# Side-chain swaps in a minibinder against an AraC-family regulator

The site on this AraC-family transcriptional regulator from Oscillospiraceae mixes nonpolar and aromatic side chains with charged ones, spread over helices and loops. A binder has to cover the greasy surface while compensating any polar groups that it takes out of water.

Target sequence: MDDEERWRAVRDCDPAWDGRFFYGVKTTGIYCRPSCRSRLPDRQNIRYFPSAKAAEEAGFRPCKRCRPDLAAYRPEEELARAAAGWLEEHLSQPDALRALPGALGVNGDHLRALFRRQWGETPAAFLTRRRVESACRALKEGDAPVLQISQAVGFASLSAFYAAFRRQVGLSPGQYRRKALSKERCL

Starting minibinder, 87 residues: GSEEEEILKRVKRVMDKYRKGEPISDKELEEAARALIENRDKVKAYMKEQGYSSYAIKYAPAFLASAGVSPAALSDEILKELKEMRQ

Predicted complex (target, then binder):
């Protein structure tokens, strides 16, 4: 991003750039987010920063009106990460998806929206994808029966496991195991 | 005391509504956020007694902040405090 693009964002008070860069007003020693509604400073008096920390290290203080020190705080992103972390810790629990909203203390519809915004997929799709990835590791690491692996990674039925595995990997679990063992023999 | 218990209940009431998808007024949200900020350890203990998970308790500041960002129901000052205490 060059200084012409930064200037346009500041001039237009464009909130799409909030948290991506900051501007300091040299004459006041105050730094702002691009969307700040305070009086637009002369372009020659602006200095750009990649972060609130950089602006503060340069001696600028946060604007009290637009609070650029809070531009990077995204509580919905934090919640989405907590949800993904919880699912990672509970992959093997067959009803993990049903339990997730209660475990976090969040309404299910709000959680789905937060999660989809952050990760581009539903919690259900994330969970299935991660379970299949865990199954891939288990298939490579030993010779446990496919049924046992499917249960260990949290699938309630073998047919659901096969469908999800084939959709994501393009091979059956058995085919995947044979292909993975073939690669290891070539060390 | 009973005044302290009423303050702690403000947080529980808002968190319960948030779980159920029920509407929360701007005033309720602000009062719960202030109660949490001013009584962090007591709120944590109370919410544990009320059956909230360790995840829900740890992320309560983020849940309140999430409810207050869009629309801007919470002041930026309160949002900063919630961010700082979310650990």
């Amino acid at each position: 991003m060059d200084d012409e693009e930064r200037w346009r964002a500041v001039r237009d008070c464009d909130p799409a750039w909030d948290g991506r860069f900051f501007y300091g007003v040299k004459t006041t020693g105050i730094y702002c987010r691009p969307s700040c509604r305070s009086r637009l400073p002369d372009r020659q008096n602006i200095r750009y920063f990649p972060s609130a920390k950089a602006a503060e290290e340069a001696g600028f203080r946060p604007c009290k009106r637009c609070r650029p020190d809070l531009a990077a705080y995204r509580p919905e992103e934090e919640l989405a990460r907590a949800a993904a972390g919880w699912l990672e810790e509970h992959l093997s629990q067959p009803d993990a998806l049903r339990a997730l909203p209660g475990a976090l203390g969040v309404n299910g519809d709000h959680l789905r929206a937060l999660f989809r915004r952050q990760w581009g997929e539903t919690p259900a799709a994330f969970l299935t994808r991660r379970r299949v990835e865990s199954a891939c590791r288990a298939l490579k690491e030993g010779d446990a029966p496919v049924l046992q692996i499917s249960q260990a990674v949290g699938f309630a039925s073998l047919s659901a496991f096969y469908a999800a595995f084939r959709r994501q990997v393009g091979l059956s679990p058995g085919q995947y195991r044979r292909k993975a063992l073939s690669k290891e023999r070539c060390l | 005391g009973s005044e302290e218990e009423e303050i702690l209940k403000r947080v529980k009431r808002v968190m319960d509504k948030y779980r159920k998808g029920e509407p929360i007024s701007d005033k309720e949200l602000e009062e719960a956020a202030r109660a949490l900020i001013e009584n962090r350890d007591k709120v944590k203990a109370y919410m544990k007694e009320q059956g909230y998970s360790s995840y829900a308790i740890k992320y309560a500041p983020a849940f309140l902040a999430s409810a207050g960002v869009s629309p801007a129901a919470l002041s930026d000052e309160i949002l900063k405090e919630l961010k700082e205490m979310r650990q």

All structures and binding effects described here are computed, and none has been tested by experiment. Each variant makes one swap in the template, the best design so far. The first template is the starting design, which has no reliably modeled position on the target.

## 1. E77A

The E77A variant is predicted to bind worse than the template. The swap removes a carboxylate from binder helix 5. Neither design docks convincingly, so contacts cannot explain the decline, and Glu77 stays.

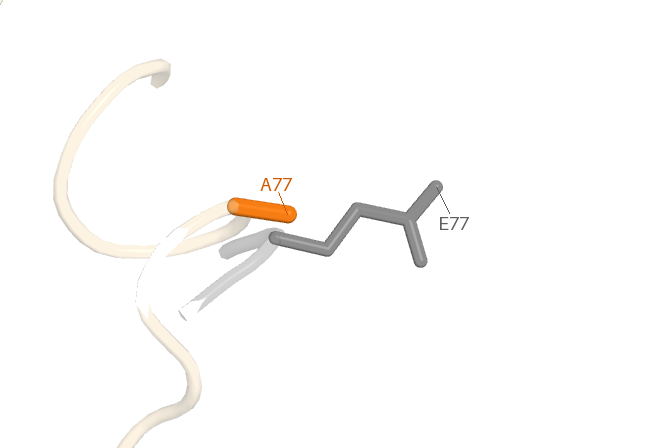
E77A, with the old binder overlaid on the new pose, the old side chain gray and the new one orange; target residues, blue elsewhere, are too distant to draw. Only one of the repeated predictions is pictured each time, with dashes for its possible hydrogen bonds; the text follows the consensus of the predictions, so the two can differ.

## 2. F63L

With F63L, predicted binding is greatly enhanced. The binder now adopts a defined pose, in which Leu63 on helix 4 rests against target Leu79. Both side chains are hydrophobic, but the smaller, more flexible leucine may fit where a rigid ring cannot. This variant becomes the template.

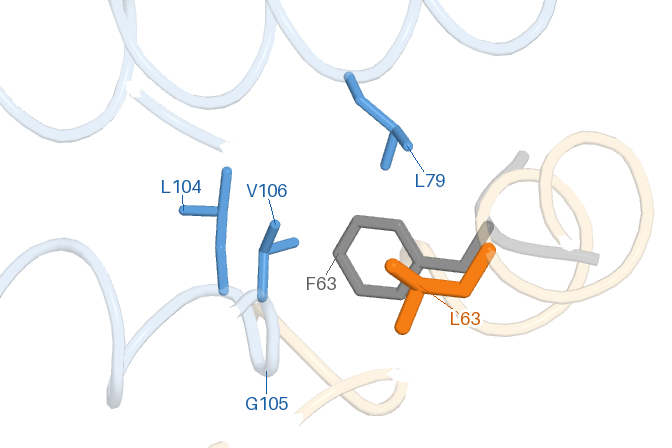
F63L beside target Leu79, Leu104, Gly105 and Val106.

## 3. A56M

The A56M variant is expected to bind far less avidly than the template. Binder Ala56, on helix 4, touches target Leu104 and forms a backbone-to-backbone hydrogen bond with target Ala103. With methionine, no dependable pose remains. The close approach of the backbones probably leaves no room for a long side chain.

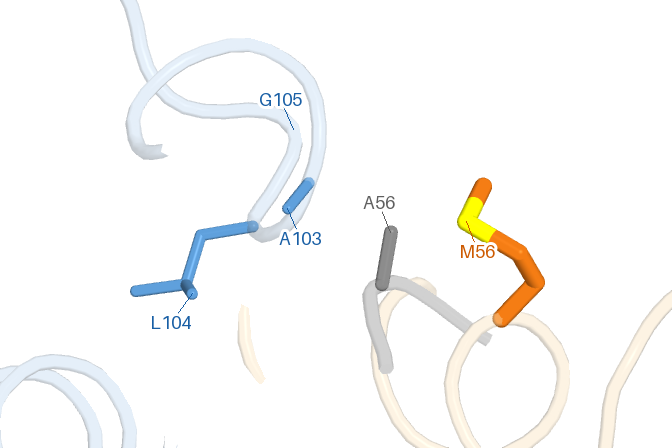
A56M overlaid on the earlier pose, with target Ala103, Leu104 and Gly105.

## 4. A56L

The computed affinity of A56L sinks far below the template's. Leucine also leaves the binder without a settled position. Although it suits helices and could in principle pair with target Leu104, its failure alongside methionine suggests a size limit. Binder Ala56 is retained.

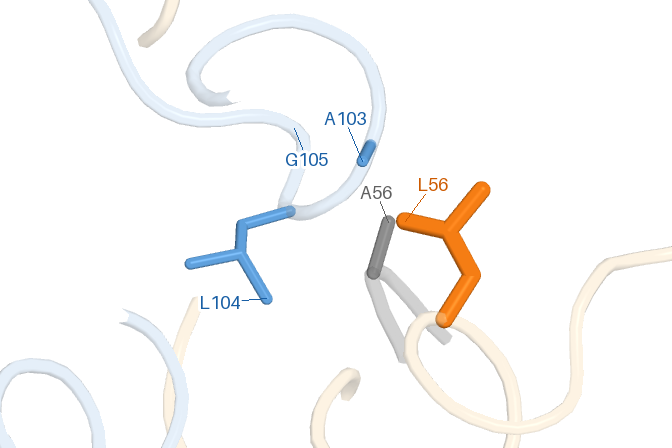
A56L near target Ala103, Leu104 and Gly105.

## 5. K83Q

The predicted effect of K83Q on binding is favorable. This position on binder helix 5 lies against target Tyr73 both before and after the swap, so the contacts do not explain the gain. A neutral amide may be cheaper to shield from water than a charged amine. Gln83 joins Leu63 in the template.

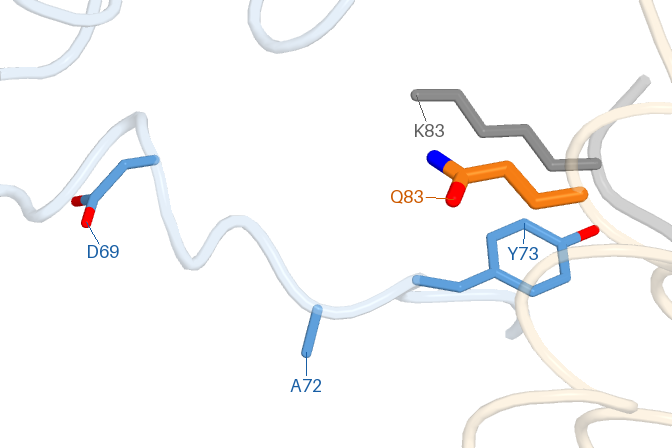
K83Q with target Asp69, Ala72 and Tyr73.

## 6. A62L

A62L leaves the binder's modeled hold much looser. Ala62 on binder helix 4 sits against target Glu78 and Leu79, and leucine additionally reaches target Pro75. Elsewhere, binder Pro71 gains contact with target Tyr73 as binder Gln83 loses it, and binder Tyr59 separates from target Glu78. The extra bulk appears to shift the binder, and the swap is dropped.

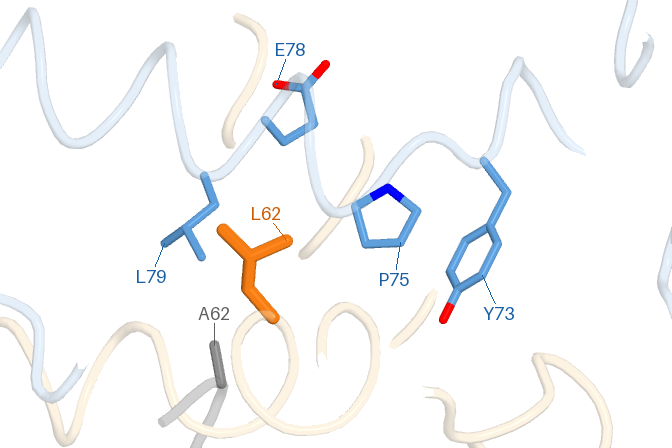
A62L among target Tyr73, Pro75, Glu78 and Leu79.

## 7. Y55Q

Against the template, Y55Q is predicted to bind worse. Tyr55 on binder helix 4 lies against target Ala82, Trp86 and Leu104 and hydrogen-bonds to the backbone of that alanine. Glutamine only grazes target Trp86, Ala103 and Leu104, and the bond disappears. Its small, polar amide probably cannot replace the ring's broad surface, so Tyr55 stays.

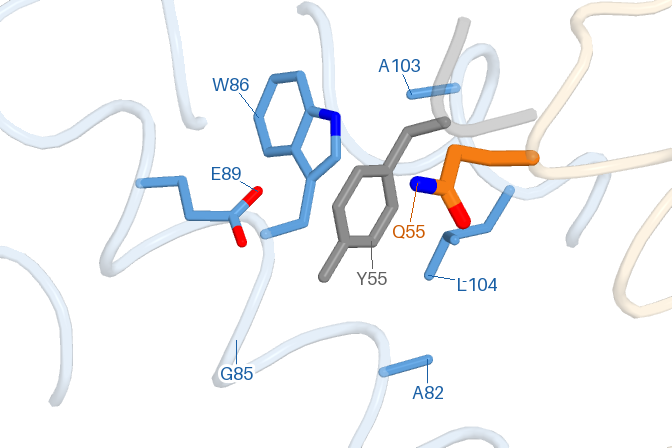
Y55Q with target Ala82, Trp86, Glu89, Ala103 and Leu104.

## 8. Y59N

With Y59N, computed binding is sharply diminished. Tyr59 on binder helix 4 covers target Glu78 and Ala82, whereas the asparagine variant cannot be placed reliably. Asparagine is shorter, more polar and less suited to helices, so lost packing and a weakened helix may both contribute. The template keeps Tyr59.

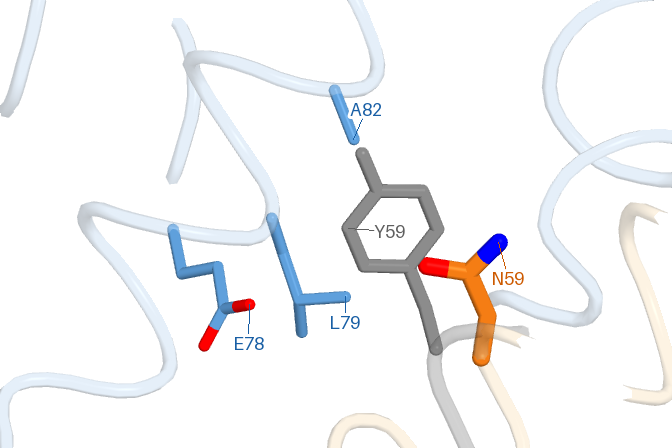
Y59N overlaid on the earlier pose, with target Glu78, Leu79 and Ala82.

## 9. A62I

The A62I variant is expected to bind much more weakly than the template. The pose that seats binder Ala62 against target Glu78 and Leu79 gives way to an uncertain one. Isoleucine branches next to the backbone and, like leucine, is probably too bulky here.

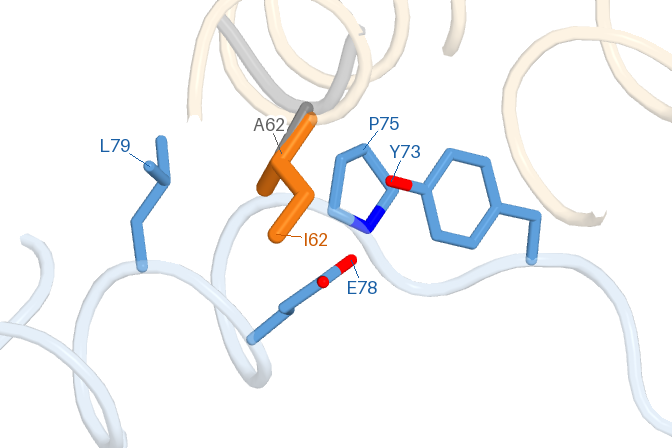
A62I overlaid on the earlier pose, with target Tyr73, Pro75, Glu78 and Leu79.

## 10. A62G

The predicted affinity of A62G falls far below the template's. Docking again becomes uncertain, although crowding cannot be the cause. Glycine removes the methyl group facing target Glu78 and Leu79 and makes a helix more flexible. Binder Ala62, which is kept, seems to balance compactness, packing and helical stability.

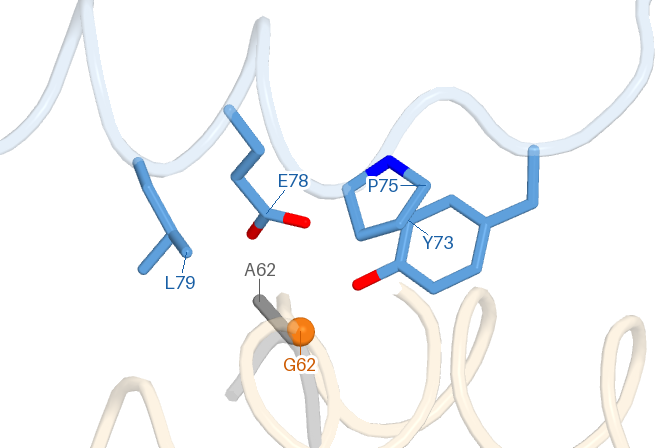
A62G superimposed on the earlier pose beside target Tyr73, Pro75, Glu78 and Leu79.

## 11. S70M

The computed effect of S70M is strongly favorable. Ser70, in a binder loop, has no persistent target contact, and methionine only brushes target Lys64 and Tyr73. Its neighbors change more: binder Val69 now meets target Lys64 and Arg65, and the backbone of binder Ala72 hydrogen-bonds to target Arg67.

Meanwhile, binder Tyr55 loses its hydrogen bond to target Ala82, and binder Tyr59 and Gln83 leave target Glu78 and Tyr73, respectively. Methionine may therefore act indirectly, by reseating the binder against the target's basic loop. Met70 enters the template.

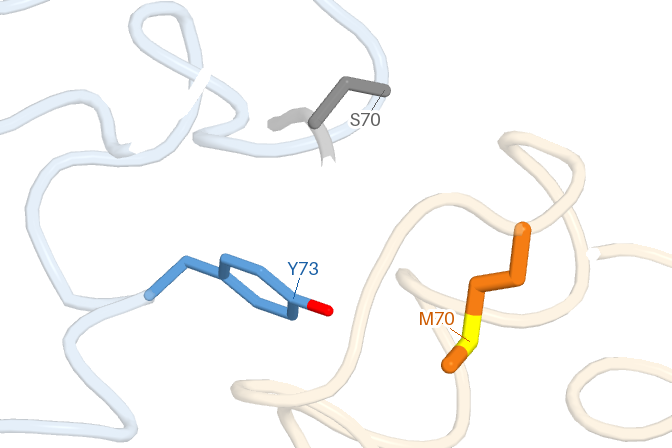
S70M near target Tyr73, with the old binder overlaid on the new pose.

## 12. R19F

R19F leaves the predicted grip on the target far weaker. Arg19 on binder helix 1 lies against target Gly105 and shares a backbone hydrogen bond with target Asn107. Phenylalanine could make the same bond, yet no credible pose results. A rigid ring may suit this target loop less well than a flexible, charged chain, and Arg19 stays.

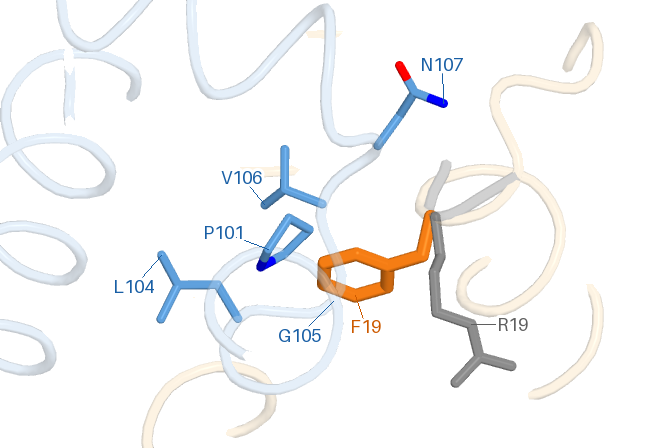
R19F overlaid on the earlier pose, with target Pro101, Leu104, Gly105, Val106 and Asn107.

## 13. A56Y

The A56Y variant is predicted to bind far worse than the template. Binder Ala56 still sits against target Ala103 and Leu104 in the template, and tyrosine leaves no well-defined complex. This agrees with the size limit inferred from methionine and leucine, and alanine is kept.

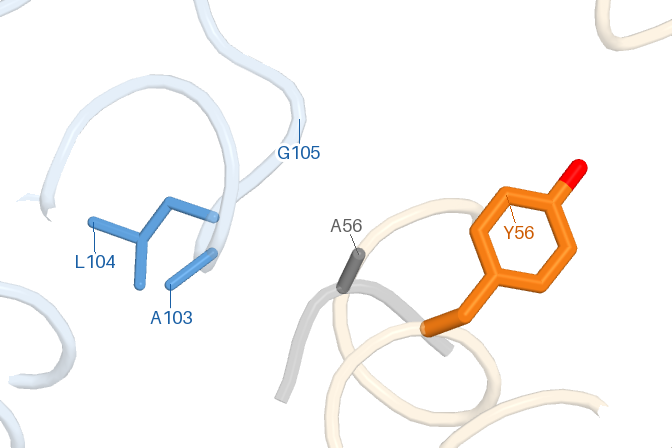
A56Y overlaid on the earlier pose, with target Ala103, Leu104 and Gly105.

## 14. Y18Q

With Y18Q, modeled binding is roughly preserved. Tyr18 on binder helix 1 contacts target Val106 and His110 and hydrogen-bonds to the histidine. Gln18 instead makes a backbone-to-backbone hydrogen bond with target Asn107, while binder Leu63 picks up target Val106. The gains plausibly offset the losses, and the template is unchanged.

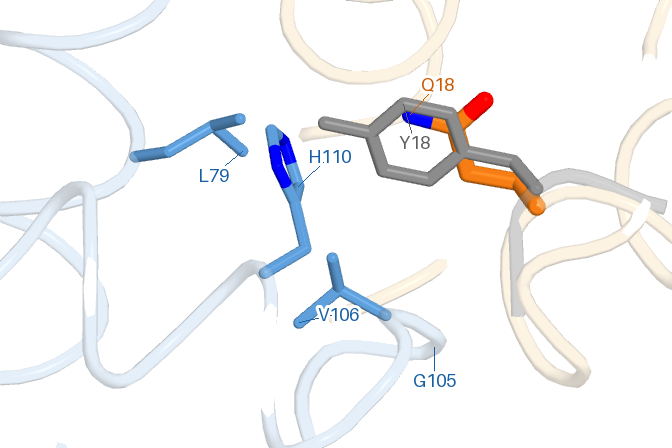
Y18Q with target Leu79, Gly105, Val106 and His110.

## 15. K20Q

The K20Q variant is expected to bind about as well as the template. At this position on binder helix 1, lysine and glutamine both only skim target Asn107, so the charge probably matters little. Lys20 is retained.

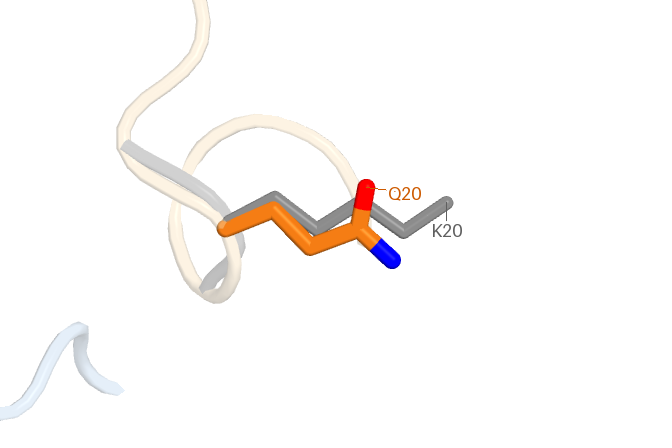
K20Q, with no target residue near enough to draw.

## What the target wants from a binder

The best design carries F63L, K83Q and S70M. It has a confidently modeled interface and is predicted to bind far better than the start.

Final sequence: GSEEEEILKRVKRVMDKYRKGEPISDKELEEAARALIENRDKVKAYMKEQGYSSYAIKYAPALLASAGVMPAALSDEILKELQEMRQ

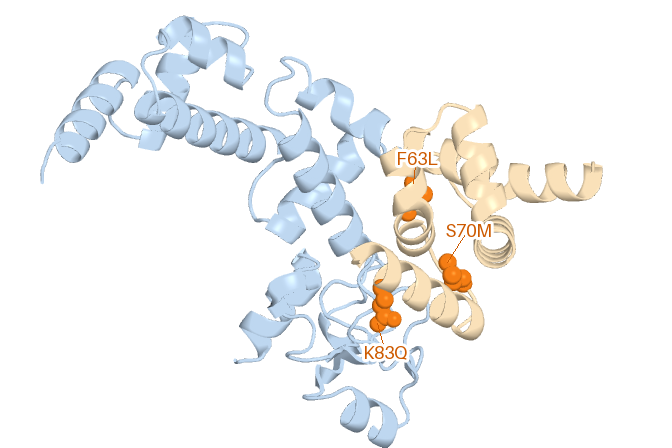
The final complex, with the target pale blue, the binder pale orange and the side chains changed from the start as orange spheres.

On binder helix 4, the predictions favor tyrosines at 55 and 59, alanines at 56 and 62, and leucine over phenylalanine at 63. Both tyrosines cover target Ala82, and Tyr55 also meets target Trp86 and Leu104 and hydrogen-bonds to target Glu89. On helix 1, Arg19 is preferred to phenylalanine, while positions 18 and 20 tolerate glutamine.

Binder Met70 and Gln83 are favored although neither is a main contact in the final model. In that region, binder Ile78, Leu79 and Leu82 gather around target Tyr73, and binder Asp76 and Arg86 form salt bridges with target Arg67 and Glu78, respectively. No swap tests these positions.

The predictions argue against bulk at binder positions 56 and 62, glycine at 62, and small polar amides in place of the helix 4 tyrosines.